Q: The target is a putative peptidoglycan binding domain-containing protein from Eubacteriales: MVCRRRILRIGNWGDDVAILQNTLASLDYYTGPIDGIFGPLTRQAVMRLQADNGLVPDGIVGPLTYNVIDQLVP

The starting binder is an antibody Fv: VH: QVQLVQSGAEVKKPGASVKVSCKAFGYTFTDHSIHWVRQAPGQGLEWVGWINPDSGRTKYAQKFQGRVTMTRDTSISTAYMELSRLRSDDTAVYYCARGSNAIGYRAFDVWGQGTMVTVSS VL: DIQMTQSPSSVSASVGDRVTIACRASQDTMNELNWYQQRPGKAPQLLIYAADNLESGVPSRFSGSGSGTDFTLTINSLQPEDFATYYCQQTFRYPRTFGGGTKLEIK

Where do they meet?

A: The heavy chain meets target loop residues D28 and T31 and helical residues L41 and R48. The light chain lies along the helical stretch bearing Q44, M47, R48, A51 and D52. All structures and binding outcomes here are computed, not measured.

Binder residues carry VH or VL, and unprefixed residues belong to the target. Numbering is sequential along each chain. Each mutant is built on and compared with the parent, the best design so far.

Q: What does VL F92Q do?

A: It ranks far worse. In the parent, this CDR-L3 phenylalanine rests against M47, R48 and A51. The mutant cannot be placed reliably, but a polar amide is probably a poor substitute for a ring covering that largely nonpolar surface.

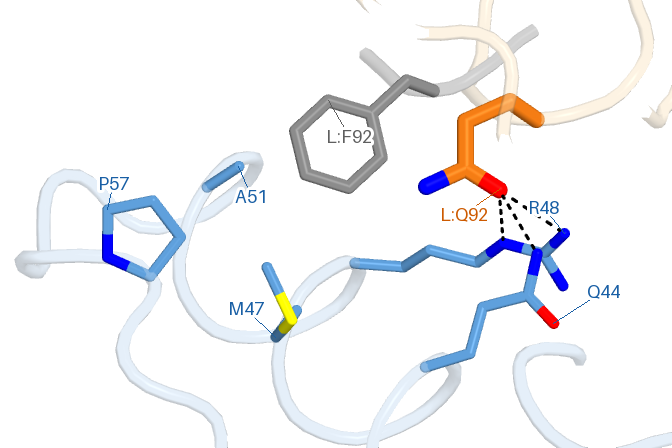
VL F92Q is shown with the old side chain gray, the new one orange, and target residues including M47, R48 and A51 blue. Throughout, dashed lines are the polar contacts of just the one model drawn; the text goes by what most predictions agree on, which may be fewer bonds.

Q: And VH S33T, in CDR-H1?

A: The ranking is essentially unchanged, so the parent stays. Serine only grazes D28, while threonine, with its extra methyl group, sits against it. Elsewhere, the VH G104 backbone loses its hydrogen bond to R48, which may offset the closer fit.

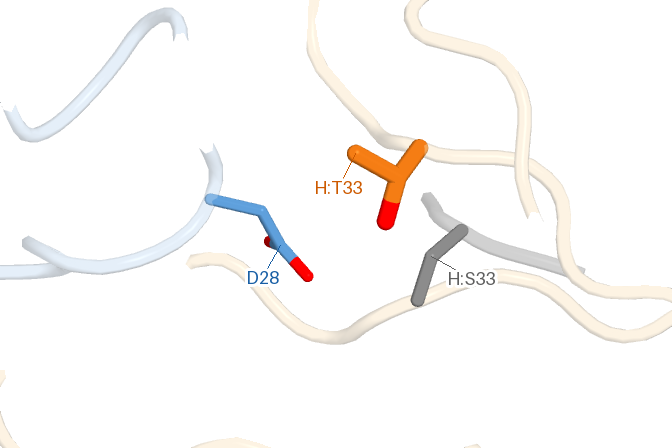
VH S33T is shown beside target D28.

Q: What about VH I103Y, in CDR-H3?

A: It comes out level in the prediction and is not kept. Isoleucine lies against L41, whereas tyrosine only brushes T31 and L41. This suggests that close contact with L41 from this position matters little.

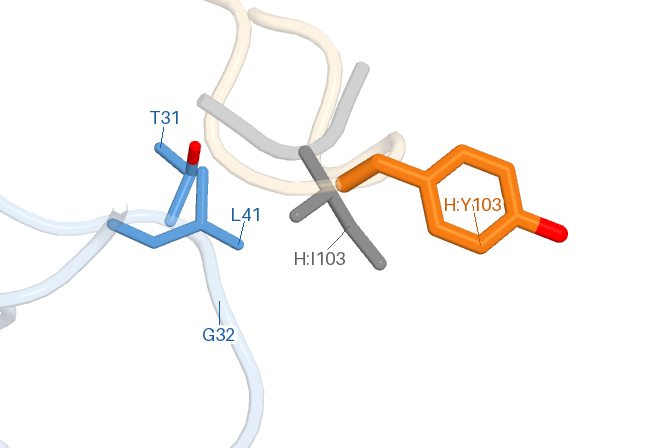
VH I103Y appears with target T31, G32 and L41.

Q: How does VH G104Y/VL E32W fare?

A: Predicted affinity decreases sharply. The parent's glycine hydrogen-bonds through its backbone to T31 and R48, while the CDR-L1 glutamate hydrogen-bonds to Q44 and forms a salt bridge with R48. The mutant has no dependable bound structure. Large rings could crowd this region, and tryptophan removes the negative charge, but the mutations' effects cannot be separated.

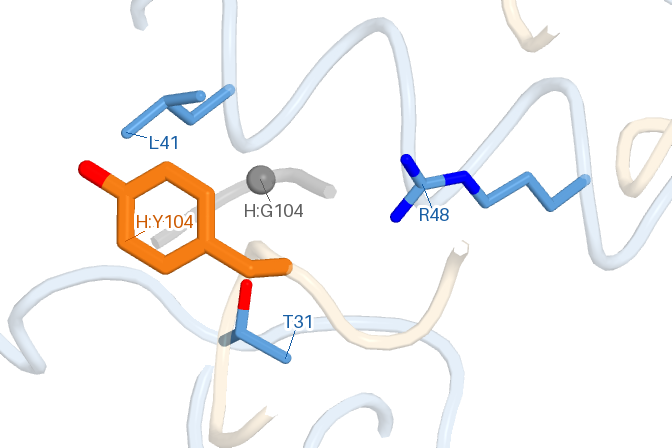
VH G104Y is laid onto the parent's pose, with target T31, L41 and R48.

Q: What happens with VH R106Y?

A: It ranks worse. This CDR-H3 arginine lies against R48 even though both are positive. Tyrosine removes that like-charge pairing, but its placement is uncertain, so the contacts leave the loss unexplained.

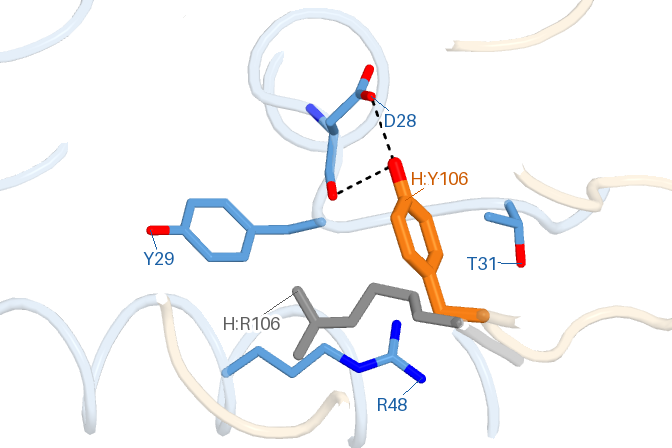
VH R106Y is drawn with target D28, Y29, T31 and R48.

Q: And VH R106W/VL M30L?

A: The pair is predicted to impair binding. It replaces the arginine beside R48 with a bulky ring, and the CDR-L1 methionine touching M47 with a branched side chain. No trustworthy pose emerges. The result resembles that of VH R106Y, though the leucine may also contribute.

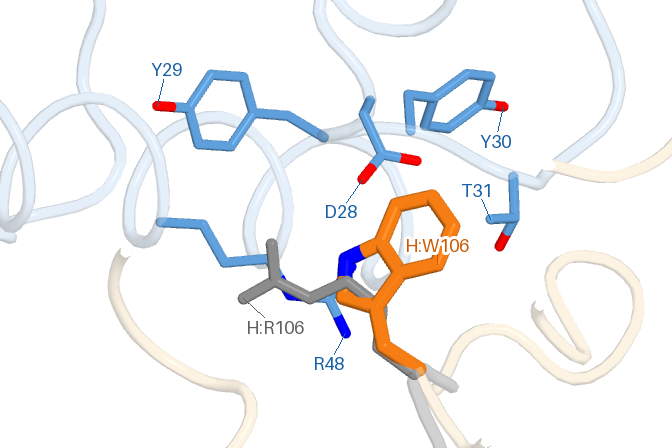
VH R106W appears with target D28, Y29, Y30, T31 and R48.

Q: What does VH I103P/VL M30F give?

A: It comes out ahead in the prediction and becomes the parent. Proline exchanges isoleucine's packing against L41 for light contact with T31, G32 and L41. Phenylalanine keeps methionine's contact with M47, and VL R93 gains a salt bridge to D52. Proline may stiffen CDR-H3, and the ring may suit the nonpolar M47, but neither mutation can be credited alone.

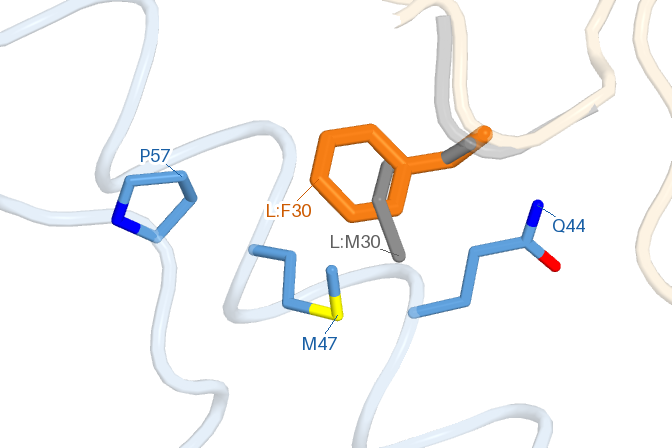
VL M30F is shown with target Q44, M47 and P57.

Q: How about VH Y105M?

A: Predicted affinity increases greatly, and the mutation is carried forward. Both side chains merely skim T31, so the differences lie nearby. VH G104 gains a backbone-to-backbone hydrogen bond with T31, VH P103 settles against G32, and VH S33 hydrogen-bonds to D28, although VL R93 loses its bond to the A51 backbone. The slimmer, flexible methionine plausibly lets CDR-H3 fit the target loop more closely.

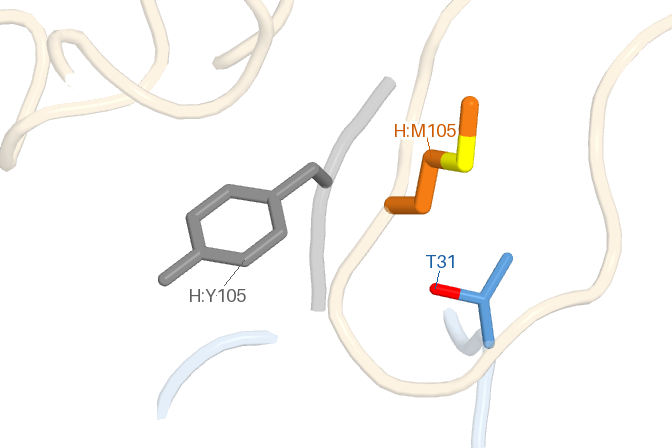
VH Y105M is drawn beside target T31.

Q: What about VH A102L/G104D, in the same loop?

A: That mutant comes out behind in the prediction. Leucine makes a backbone hydrogen bond to T31, which alanine hardly reaches. Aspartate, however, loses glycine's backbone bonds to T31 and rests against L41. A charge beside a nonpolar side chain, or the loss of glycine's backbone freedom, could be the cost, though the pair does not isolate it.

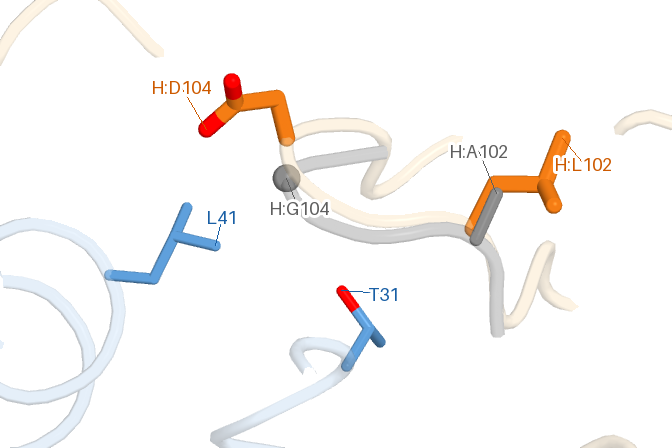
VH A102L/G104D appears with target T31 and L41.

Q: And VH R57H/R106T?

A: It ranks far worse. In this parent, VH R57 of CDR-H2 lies against L27 and hydrogen-bonds to the L72 backbone, while VH R106 bonds to the D28 backbone and flanks R48. The shorter replacements keep only glancing contacts. New interactions elsewhere, including a backbone bond from VH M105 to T31, apparently cannot make up for the lost reach.

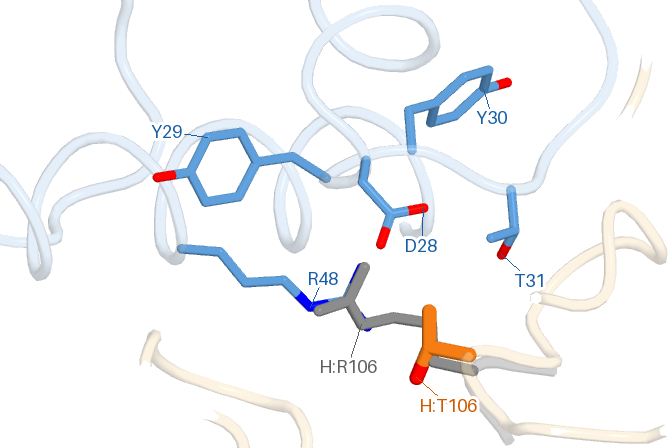
VH R106T is shown with target D28, Y29, Y30, T31 and R48.

Q: How does VH R106Y behave in this parent?

A: It is predicted to impair binding severely. Tyrosine nestles among Y29, Y30, T31 and R48 and hydrogen-bonds to the Y29 backbone, but arginine's bond to the D28 backbone disappears. Broader contact thus need not rank better. Arginine's charged, hydrogen-donating tip may suit this loop well enough to outweigh repulsion from R48.

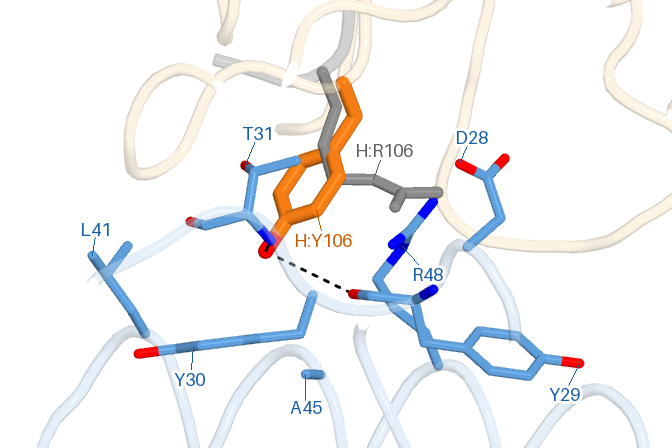
VH R106Y appears among target residues including D28, Y29, Y30, T31 and R48.

Q: What does VH R57I do?

A: Predicted affinity holds about steady, and the parent stays. Isoleucine preserves the contact with L27 but drops the hydrogen bond to the L72 backbone. That bond seems dispensable when nonpolar contact with L27 remains.

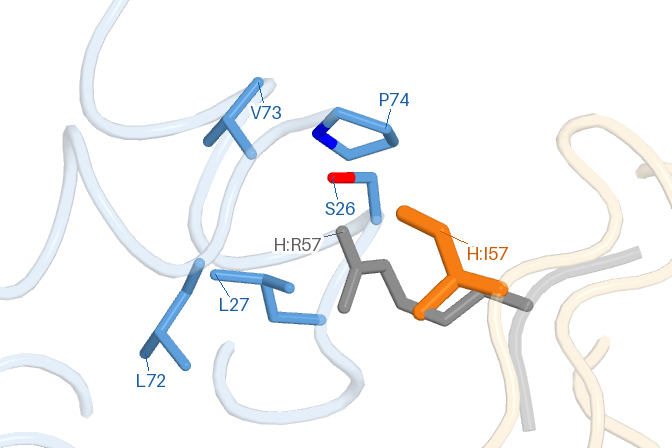
VH R57I is drawn with target residues including S26, L27 and L72.

Q: How does VH N52S/VL F30I compare?

A: It ranks worse. The CDR-H2 asparagine hydrogen-bonds to the S26 backbone, whereas the shorter serine finds no lasting contact. VH S33 also loses its bond to D28. Isoleucine retains phenylalanine's backbone bond to Q44 and contact with M47, and adds packing against Q44. The lost bonds point toward the serine as the cause, but losing the ring may matter too.

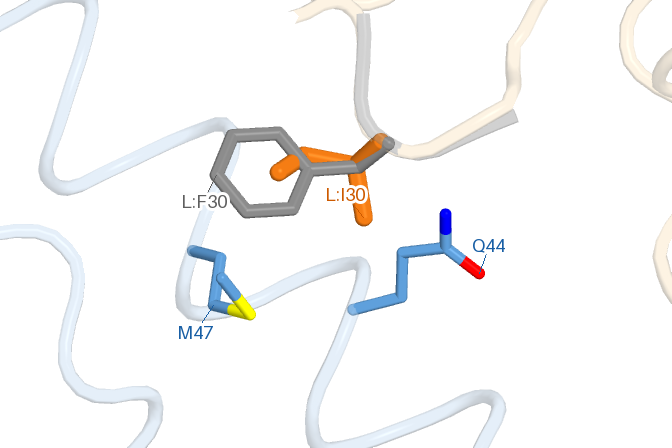
VL F30I is shown with target Q44 and M47.

Q: And VL E32D?

A: It is predicted to improve binding and becomes the parent. Aspartate keeps the hydrogen bond to Q44 and the salt bridge with R48, while giving up glutamate's packing against R48. VH R106 also gains contact with Y29. The shorter acid may hold the same polar partners with less flexibility to lose.

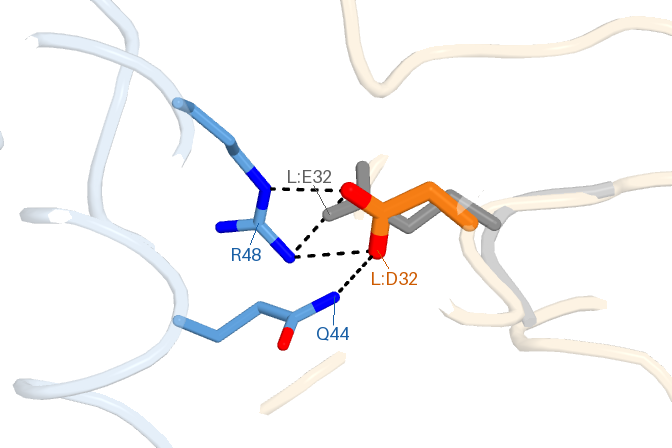
VL E32D appears with target Q44 and R48.

Q: What about VH D54N?

A: The prediction hardly moves, and the mutation is not kept. Neither aspartate nor asparagine at this CDR-H2 position touches the target consistently, which probably explains why removing the charge matters so little.

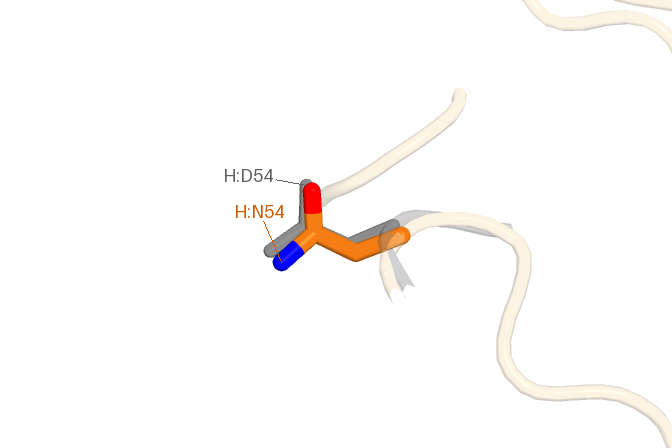
VH D54N is shown with no target residue near enough to draw.

Q: What happens with VH R57L/VL F92L?

A: It comes out far behind in the prediction. VH L57 only grazes S26 and L27, losing arginine's packing and its bond to L72. VL L92 still meets R48 but no longer covers M47 or A51. A new salt bridge from VH K59 to D52 does not rescue it. The loss fits the earlier result for VL F92Q, although either mutation could contribute.

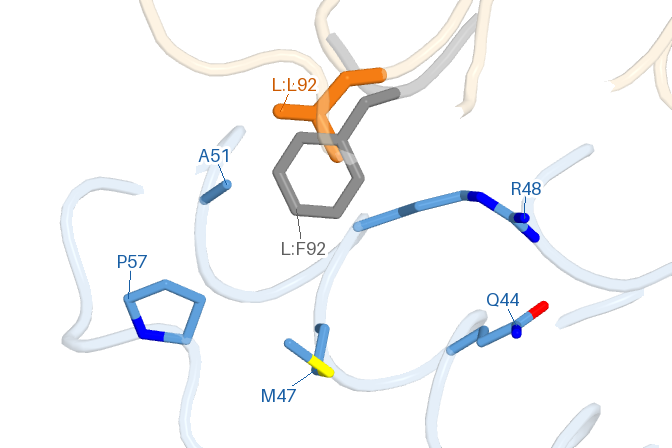
VL F92L is drawn with target residues including M47, R48 and A51.

Q: Which design ranks best overall?

A: The one carrying VH I103P/Y105M and VL M30F/E32D, which ranks far better than the start and has a confidently predicted interface. Its sequence is: VH: QVQLVQSGAEVKKPGASVKVSCKAFGYTFTDHSIHWVRQAPGQGLEWVGWINPDSGRTKYAQKFQGRVTMTRDTSISTAYMELSRLRSDDTAVYYCARGSNAPGMRAFDVWGQGTMVTVSS VL: DIQMTQSPSSVSASVGDRVTIACRASQDTFNDLNWYQQRPGKAPQLLIYAADNLESGVPSRFSGSGSGTDFTLTINSLQPEDFATYYCQQTFRYPRTFGGGTKLEIK

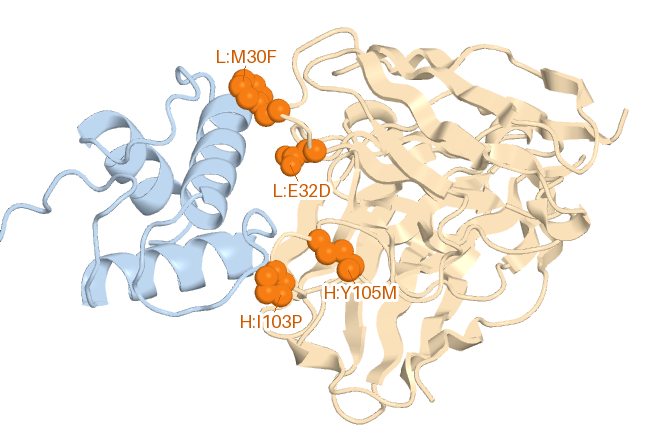
The whole final complex is shown with the target pale blue, the binder pale orange, and side chains that differ from the start as orange spheres.

Q: What does this target want from a binder?

A: Along the helix, the predictions favor phenylalanine at VL 92 to cover M47, R48 and A51, and a short acid at VL 32 to pair with Q44 and R48. A nonpolar side chain at VL 30 meets M47, though phenylalanine there is supported only by paired mutations. VL R93 supplies a positive charge for D52.

Along the target loop, they favor a close backbone fit to T31, with glycine at VH 104 and methionine over tyrosine at VH 105, while VH P103 rests on G32 and P33. Arginine is preferred at VH 106, where it bonds to the D28 and Y29 backbones despite the nearby R48. D28 also takes hydrogen bonds from VH S33, VH H35 and VL Y94, and a salt bridge from VL R96. Beside it, VH W50 and VH 57, as arginine or isoleucine, cover L27, and VH N52 reaches the S26 backbone.

The predictions argue against removing the ring at VL 92 or replacing VH R106 merely to relieve like charges. On the weaker evidence of paired mutations, they also discourage adding a side chain at VH 104, putting a bulky ring at VL 32, or shortening VH N52.